The target is an oxidoreductase molybdopterin-binding domain-containing protein from Acetobacteraceae. The site spans short helices, strands and loops, mixing charged side chains with hydrophobic patches.

Target sequence: MRRVTRRLRGVVPALALLLLGFAARADMAPHAAAAPPSAIIIIGDGGKTVSLGAEDFAKLARVRVEVSFATEHGPRHAVFEGPLLWTLLGESGVIDLAKPRGTVGRVVIVTGWDGYRVALALGEIAPQFEGKQVIVAERKDGQALEAGHFRLVVPGDKMGGRSLRDVARITVNEGQESPP

The binder is an antibody Fv, numbered sequentially along each chain: VH: QVQLTESGPGLVAPSQSLSITCTVSGFPSALDAHHWVRQPPGKGLEWLVVIENDGDTNYNSALKSRLSISKDNSKSQVFLKMNSLQTDDTAMYYCARGRSMAYWGQGTTLTVSS VL: DIELTQSPATLSVTPGDSVSLSCRASQSVYAVLHWYQQKSHESPRLLIKYAVTLESGIPSRFSGSGSGTDFTLSINSVETEDFGMYFCQQKDGDTYTFGGGTKLEIK

Predicted structure:
Amino acid sequence: MRRVTRRLRGVVPALALLLLGFAARADMAPHAAAAPPSAIIIIGDGGKTVSLGAEDFAKLARVRVEVSFATEHGPRHAVFEGPLLWTLLGESGVIDLAKPRGTVGRVVIVTGWDGYRVALALGEIAPQFEGKQVIVAERKDGQALEAGHFRLVVPGDKMGGRSLRDVARITVNEGQESPP
Amino acid sequence: QVQLTESGPGLVAPSQSLSITCTVSGFPSALDAHHWVRQPPGKGLEWLVVIENDGDTNYNSALKSRLSISKDNSKSQVFLKMNSLQTDDTAMYYCARGRSMAYWGQGTTLTVSS
Amino acid sequence: DIELTQSPATLSVTPGDSVSLSCRASQSVYAVLHWYQQKSHESPRLLIKYAVTLESGIPSRFSGSGSGTDFTLSINSVETEDFGMYFCQQKDGDTYTFGGGTKLEIK
């Protein structure tokens, strides 16, 4: 019985984290989430990557977006402020928005700290198409969000499923299916 | 908060080279891209060159053979060199920061005259 | 290279008028077009980026519209501080181009 206690700790390598997830009991905490990011990671063409912190966001114009959506307690109204996702992508330089294939075949995946993901067609936020004013908000109802806590805000949605708290990563891809 | 200041020689003789410096203050950013843009007296703006945060460069194709850009991150400086100056290179020279050129210096005047 | 043609070359107006300045690209630049103001003896100032997005600190009387090849900068109720030059600018692949400018002057 003495030899078993140290083995349980030693059996939690990166691969074993998935196994602990399958064997977790109801009172067991999930595997430790990654520490809250100090920056949002943006990934684009050829894996080009930039890291944007609060100081970088301060250099971008804020857009004010009013939203209303259904909740279990009735409609909620809020005003969010932050840069347009379109502007953020263009200013980061991770994709070339001026190329013919820059928009219609592209998908934006926004991932939160907890792994929740939202997908947007790049064309729905592009000014030459739908031009939906999707923002990465840093302010709500006139007040700053907590430092490092950015929120994806998708105006015009009737349900809040694409309103993603704690944005960690924004990935722009080709919208191609992966080979099997 | 972000400030850009150009400094250069002011007056240069034809066929010589221009060296001008942009000193950048403020917080460094992953959004940085540094441009040089010139404006001849009474005329419009002409983009010359950009250096990206990772050191990648792109040049105005008509002037590429005469231009070079470099930077020194430890001094927060961006440098423009232009060879084989002629009188029609007389202009105000600006540095600008950001892919949409959101920040501009005050400019430095270059006069090319004997 | 892509050419940007701005029209009119000069626009004379009285304060309080609403105006529109045109920028036409020789081929599509999609929405990658920016607008700058330059007052006498000053550096250029970014007004509008990506065709429609107002820069921080720019008055709401300025707005941008258009996509593809035809772009417009609008000023609703021109004020005396708005007189000066206006330039459009685009990025085509690896290069940048400015339009020739429109001078907004008092009538």
């Amino acid at each position: 019985m003495r030899r078993v206690t140290r083995r349980l700790r030693g059996v939690v390598p990166a691969l074993a984290l998935l196994l602990l997830g399958f064997a977790a009991r109801a009172d067991m905490a999930p595997h430790a989430a990654a520490a809250p990011p100090s920056a949002i990671i943006i990934i684009g063409d050829g894996g080009k990557t930039v890291s944007l912190g609060a100081e970088d966001f301060a250099k971008l114009a804020r857009v004010r977006v009013e939203v209303s959506f259904a909740t279990e307690h009735g409609p909620r109204h809020a005003v969010f402020e932050g840069p347009l996702l379109w502007t953020l992508l263009g200013e980061s330089g991770v994709i070339d928005l001026a190329k013919p294939r820059g928009t219609v075949g592209r998908v934006v995946i926004v991932t939160g700290w907890d792994g929740y993901r939202v997908a947007l067609a790049l064309g729905e936020i592009a000014p030459q198409f739908e031009g939906k004013q999707v923002i990465v908000a840093e302010r709500k109802d006139g007040q700053a969000l907590e430092a490092g806590h950015f929120r994806l805000v998708v105006p015009g949605d009737k349900m809040g499923g694409r309103s993603l708290r704690d944005v960690a990563r924004i990935t722009v891809n080709e919208g191609q299916e992966s080979p099997p | 908060q972000v400030q850009l200041t150009e400094s250069g020689p002011g007056l240069v003789a034809p066929s010589q080279s221009l060296s001008i410096t942009c000193t950048v203050s403020g917080f460094p950013s992953a959004l940085d891209a540094h441009h040089w843009v010139r404006q001849p007296p009474g005329k419009g703006l002409e983009w010359l060159v950009v250096i990206e945060n990772d050191g990648d460069t792109n040049y105005n194709s008509a002037l590429k053979s005469r231009l070079s850009i470099s930077k020194d991150n430890s001094k927060s400086q961006v440098f423009l060199k232009m060879n084989s100056l002629q009188t029609d290179d007389t202009a105000m020279y600006y540095c600008a920061r950001g892919r949409s050129m959101a920040y501009w210096g005050q400019g430095t005047t270059l006069t090319v005259s004997s | 290279d892509i050419e940007l043609t701005q029209s009119p070359a000069t626009l004379s107006v009285t304060p309080g008028d609403s105006v529109s300045l045109s920028c036409r690209a020789s081929q599509s630049v999609y929405a990658v077009l920016h607008w700058y103001q330059q007052k006498s003896h000053e550096s250029p100032r970014l007004l509008i980026k990506y065709a429609v997005t107002l820069e921080s600190g720019i008055p709401s009387r300025f707005s941008g519209s258009g996509s593809g090849t035809d772009f417009t900068l609008s000023i609703n109720s021109v004020e005396t501080e708005d007189f000066g030059m206006y330039f459009c600018q685009q990025k085509d692949g690896d290069t940048y181009t400015f339009g020739g400018g429109t001078k907004l002057e008092i009538k």

All structures and outcomes here come from computation, with nothing measured. Each round mutates the best design so far, the incumbent, which stays unless beaten.

What comes of histidine in place of heavy-chain Leu31 and glutamine in place of light-chain Lys49? The leucine rests against target Leu52, Asp56, Leu60 and Glu91; the lysine grazes target Ala61, Thr87 and Glu91.

Prediction: The variant ranks far worse, with no reliable pose. A polar ring may fit poorly beside the target's leucines.

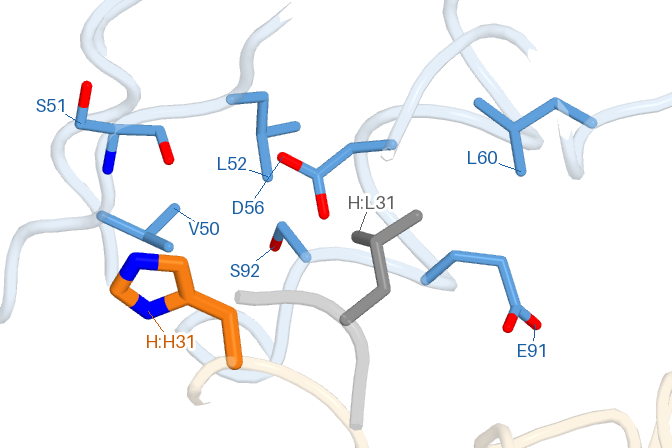
Histidine in place of heavy-chain Leu31 near target Leu52, Asp56 and Leu60, with the old side chain gray, the new orange and target residues blue. Dashes in these pictures mark polar contacts in a single prediction; only those that persist from model to model count as bonds in the text.

What about prolines in place of light-chain Tyr50 and Val52? The tyrosine lies against target Trp86, Thr87, Gly90 and Glu91, hydrogen-bonding to the last two. The valine meets target Pro127.

Prediction: The modelled interface deteriorates sharply, leaving the pose uncertain. Proline cannot supply tyrosine's hydrogen bonds and may distort the loop.

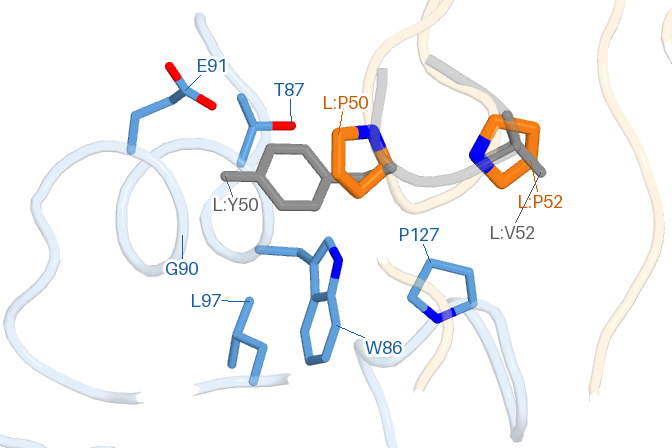
Prolines in place of light-chain Tyr50 and Val52, overlaid near target Trp86 and Pro127.

How does lysine in place of heavy-chain Leu31 fare with glycine in place of light-chain Thr53, which touches target Leu84?

Prediction: The pair underperforms badly in silico and finds no convincing placement. Both mutations plausibly sacrifice contact with target leucines.

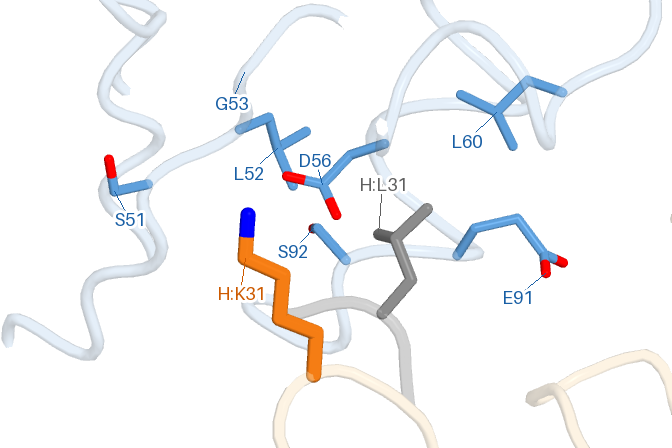
Lysine in place of heavy-chain Leu31, overlaid near target Leu52 and Leu60.

What happens with glycine in place of heavy-chain Arg99 and aspartate in place of light-chain Tyr50? The arginine hydrogen-bonds to the target's Glu91 backbone and touches its Gly93, but sits near its similarly charged Lys48.

Prediction: This is predicted to be very harmful, and the pose is unresolved. Aspartate may lose the ring's packing while repelling target Glu91.

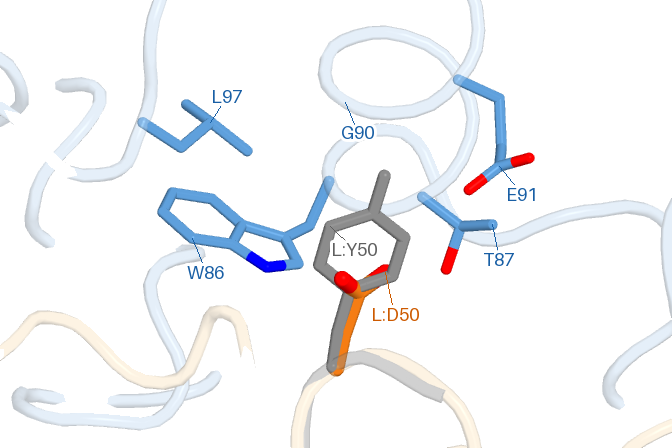
Aspartate in place of light-chain Tyr50, overlaid near target Gly90 and Glu91.

And leucine in place of heavy-chain Ala30, with phenylalanine in place of light-chain Tyr50? The alanine skims target Val50, Ser51, Leu52 and Asp56.

Prediction: The design ranks much worse, without a dependable pose. Leucine could be too bulky, or the tyrosine's hydroxyl could be missed.

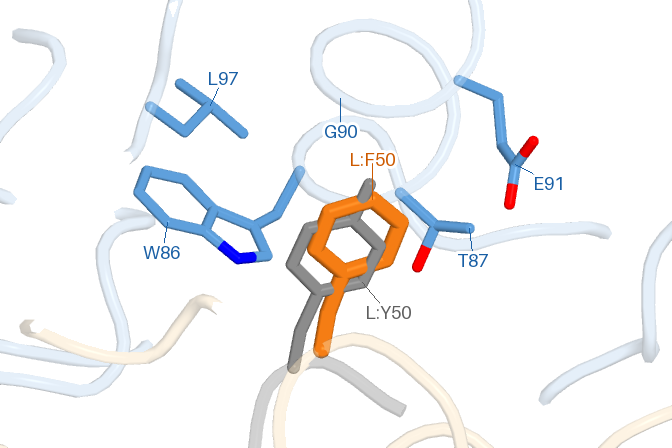
Phenylalanine in place of light-chain Tyr50, beside target Trp86, Gly90 and Glu91.

What of phenylalanines in place of both light-chain Tyr30 and Tyr50? The former lies along target Ala98, Lys99 and Pro100.

Prediction: The modelled interface deteriorates severely, and placement is doubtful. Only hydroxyls are removed, suggesting that at least one matters.

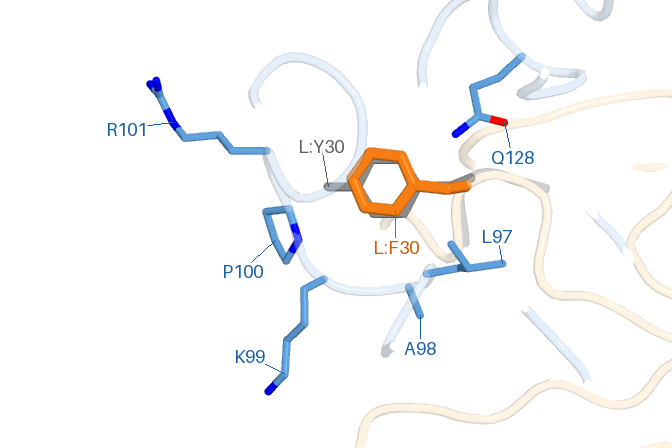
Phenylalanine in place of light-chain Tyr30, beside target Ala98, Lys99 and Pro100.

What follows from asparagine in place of heavy-chain Phe27, plus lysine, isoleucine and leucine in place of light-chain Tyr30, Tyr50 and Val52? The phenylalanine touches target Glu55 and makes a backbone hydrogen bond with target Lys59.

Prediction: The combination ranks far worse, with no trustworthy pose. Removing so much aromatic surface is a possible cause.

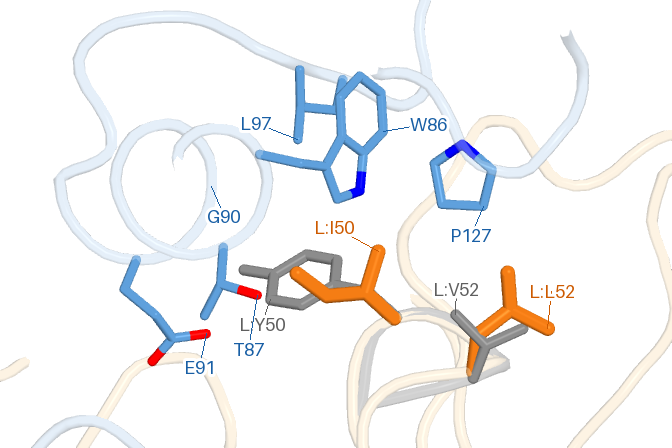
Isoleucine and leucine in place of light-chain Tyr50 and Val52, overlaid near target Trp86 and Pro127.

How about glutamine in place of heavy-chain Arg99, near target Lys48, and serine in place of light-chain Asp94, which has no lasting target contact?

Prediction: The modelled interface improves, and this becomes the incumbent. Glutamine nestles against target Glu91 and Gly93, while heavy-chain Asp54 and Asp56 gain salt bridges to target Lys48. Removing a competing positive charge may allow this, though the serine could contribute.

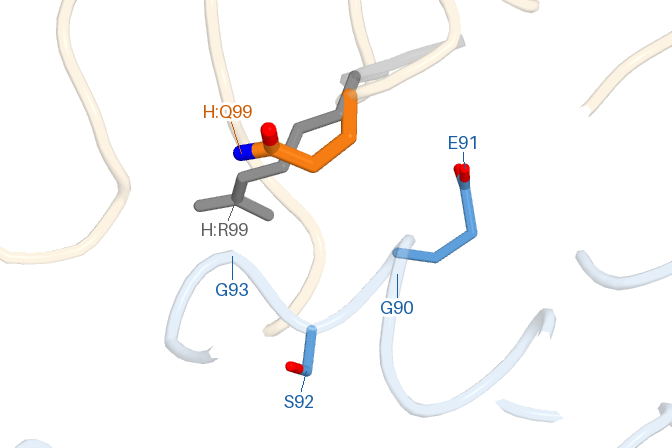
Glutamine in place of heavy-chain Arg99, beside target Glu91 and Gly93.

What about tyrosine and serine in place of heavy-chain Gly26 and Leu31, with arginine and isoleucine in place of light-chain Ala31 and Val32? The glycine brushes target Lys59, the alanine meets target Pro127, and the valine contacts target Leu97 and Ala98.

Prediction: These underperform heavily in silico, leaving no clear pose. Serine may forfeit leucine's packing, and the larger residues may crowd the interface.

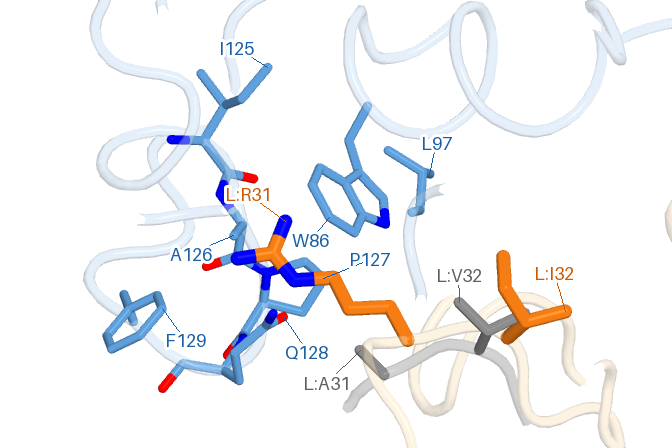
Arginine and isoleucine in place of light-chain Ala31 and Val32, overlaid near target Leu97 and Pro127.

What happens with serine, isoleucine and leucine in place of heavy-chain Pro28, Ala33 and Gly98, plus tryptophan in place of light-chain Ser56? Only Ser56 has a steady contact, with target Ala61.

Prediction: The set is predicted to be helpful and is carried forward. The new serine hydrogen-bonds to target Asp56, isoleucine grazes target Glu91 through Gly93, leucine presses against that glutamate, and tryptophan keeps the alanine contact. Nearby heavy-chain residues gain contacts with target Lys59, while heavy-chain Leu31 loses touch with target Glu91. Fuller packing may explain the gain, but no mutation is isolated.

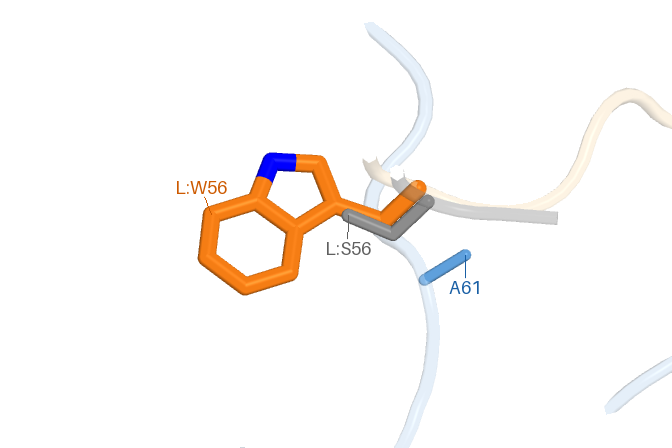
Tryptophan in place of light-chain Ser56, beside target Ala61.

How do arginine and serine fare in place of light-chain Val32 and Thr53, which contact target Leu97 and Leu84 respectively?

Prediction: The variant ranks far worse and cannot be placed reliably. A long, charged side chain probably suits valine's hydrophobic spot poorly.

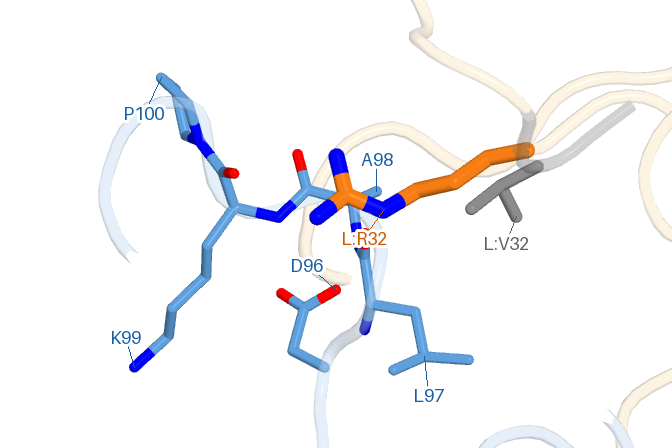
Arginine in place of light-chain Val32, overlaid near target Leu97 and Ala98.

What of valine and histidine in place of heavy-chain Gly26 and Gln99? These now make backbone hydrogen bonds with target Lys59 and Glu91, respectively.

Prediction: The modelled interface deteriorates greatly. Histidine keeps its bond and leans on the glutamate. Valine touches the lysine without the hydrogen bond, and heavy-chain Phe27 loses its contact there. These modest shifts do not fully explain the drop.

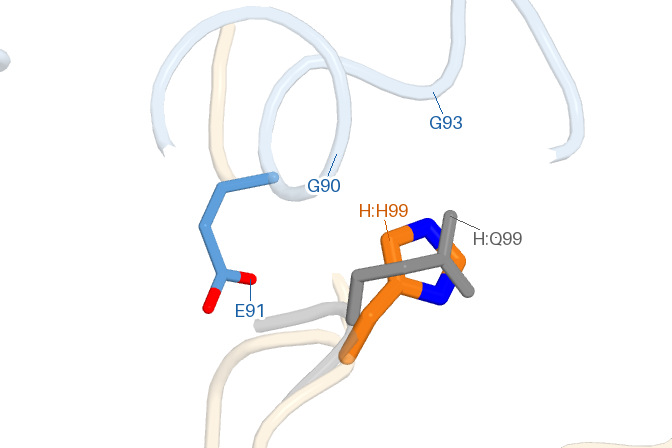
Histidine in place of heavy-chain Gln99, beside target Glu91 and Gly93.

And leucines in place of light-chain Tyr50 and Val52, with threonine and aspartate in place of light-chain Glu55 and Trp56? The tyrosine still hydrogen-bonds to target Gly90, the valine skims target Pro127, and the other two touch target Ala61.

Prediction: The changes are predicted to be very harmful, with the pose in doubt. Losing both aromatic side chains may be responsible.

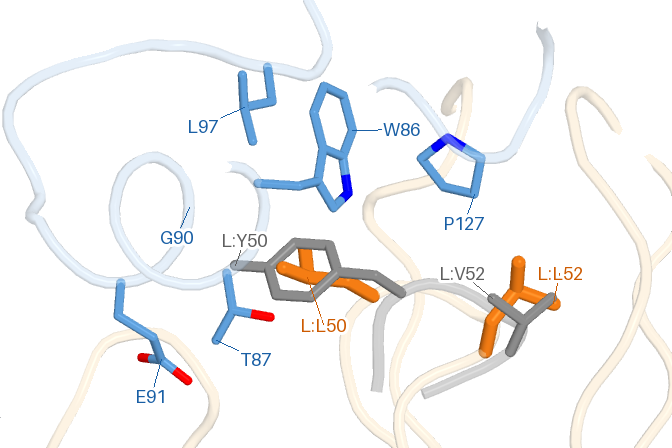
Leucines in place of light-chain Tyr50 and Val52, near target Trp86 and Pro127.

What comes of valine in place of heavy-chain Ala30, and phenylalanines in place of heavy-chain Leu98 and light-chain Tyr30 and Ala31? The alanines border target Leu52 and Pro127, the leucine meets target Glu91, and the tyrosine now hydrogen-bonds to the target's Pro100 backbone.

Prediction: This ranks much worse, with no settled pose. Crowding or the missing hydroxyl could account for it.

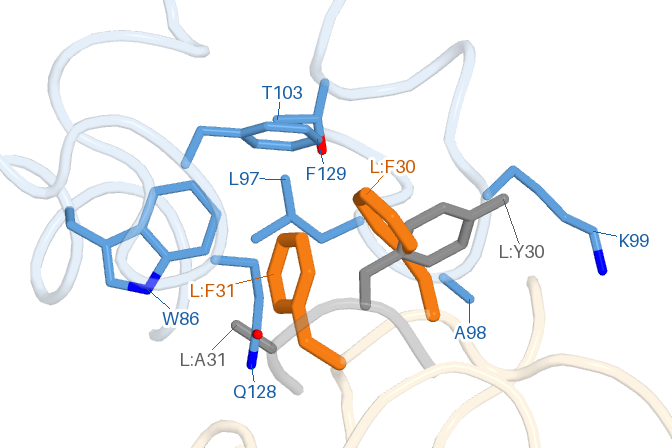
Phenylalanines in place of light-chain Tyr30 and Ala31, near target Leu97, Ala98 and Gln128.

How about serine in place of heavy-chain Phe27, now against target Lys59, and isoleucine in place of light-chain Tyr50, against target Trp86 and Gly90?

Prediction: The pair underperforms severely in silico, its placement uncertain. Every variant lacking this tyrosine has done likewise, making its loss the likelier cause.

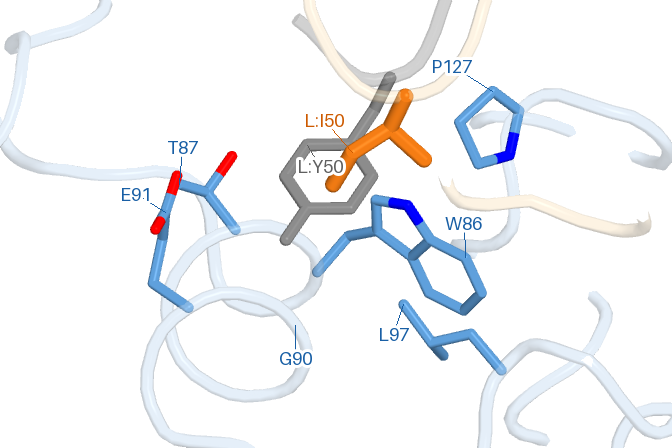
Isoleucine in place of light-chain Tyr50, beside target Trp86 and Gly90.

What follows from lysine in place of heavy-chain Phe27, against target Lys59, and serine in place of light-chain Asp92, which makes no stable target contact?

Prediction: The design ranks better and becomes the incumbent. The new lysine makes a backbone hydrogen bond with target Lys59 as heavy-chain Gly26 loses its own. Heavy-chain Ser29 and Leu31 gain hydrogen bonds to target Lys59 and Asp56, respectively, although light-chain Lys91 loses a salt bridge to target Asp96. The heavy-chain loop may sit better, but either mutation could be responsible.

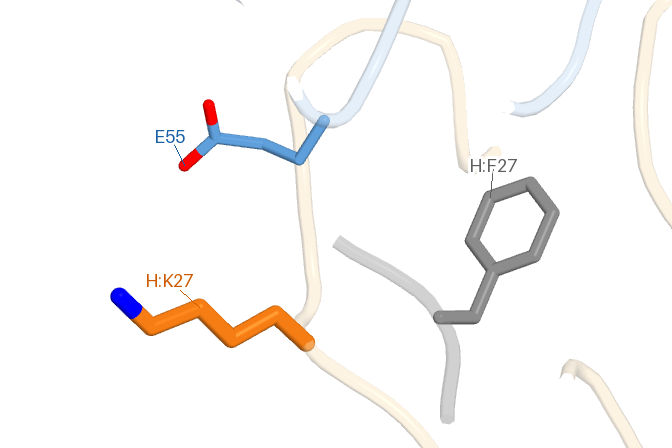
Lysine in place of heavy-chain Phe27 near target Glu55, with the old binder overlaid on the new pose.

That design is the overall best, ranking far above the start with a confidently predicted interface. It carries heavy-chain Lys27, Ser28, Ile33, Leu98 and Gln99, and light-chain Trp56, Ser92 and Ser94.

Final sequence: VH: QVQLTESGPGLVAPSQSLSITCTVSGKSSALDIHHWVRQPPGKGLEWLVVIENDGDTNYNSALKSRLSISKDNSKSQVFLKMNSLQTDDTAMYYCARLQSMAYWGQGTTLTVSS VL: DIELTQSPATLSVTPGDSVSLSCRASQSVYAVLHWYQQKSHESPRLLIKYAVTLEWGIPSRFSGSGSGTDFTLSINSVETEDFGMYFCQQKSGSTYTFGGGTKLEIK

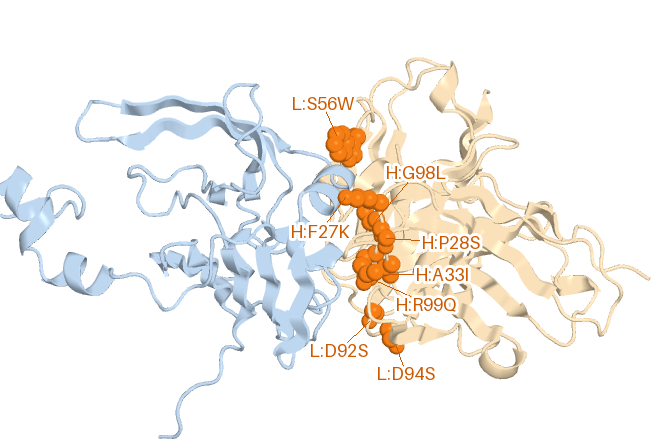
The final complex, with the target pale blue, the binder pale orange and mutated side chains as orange spheres.

So what does this target want? Since mutations always came in groups, the lessons are inferences. The predictions favor tyrosine at light-chain 50, covering target Trp86 and Thr87 and hydrogen-bonding to the backbone beyond, and another at light-chain 30 along target Ala98 through Pro100. They favor leucine at heavy-chain 31 against target Leu52 and Leu60, small residues at heavy-chain 26 and 30, and compact hydrophobic ones at light-chain 31 and 32.

Target Asp56, Lys59 and Glu91 appear to want hydrogen bonds, supplied by heavy-chain Ser29, Ser100 and nearby backbone. Salt bridges join heavy-chain Asp32 to target Lys59, heavy-chain Asp54 to target Lys48, and light-chain Lys49 to target Glu91. Heavy-chain Leu98 and light-chain Trp56 add packing, and neutral glutamine is favored at heavy-chain 99. The predictions argue against positive charge near target Lys48, polar replacements in the hydrophobic contacts, extra bulk at the small positions, and replacing either tyrosine, even with phenylalanine.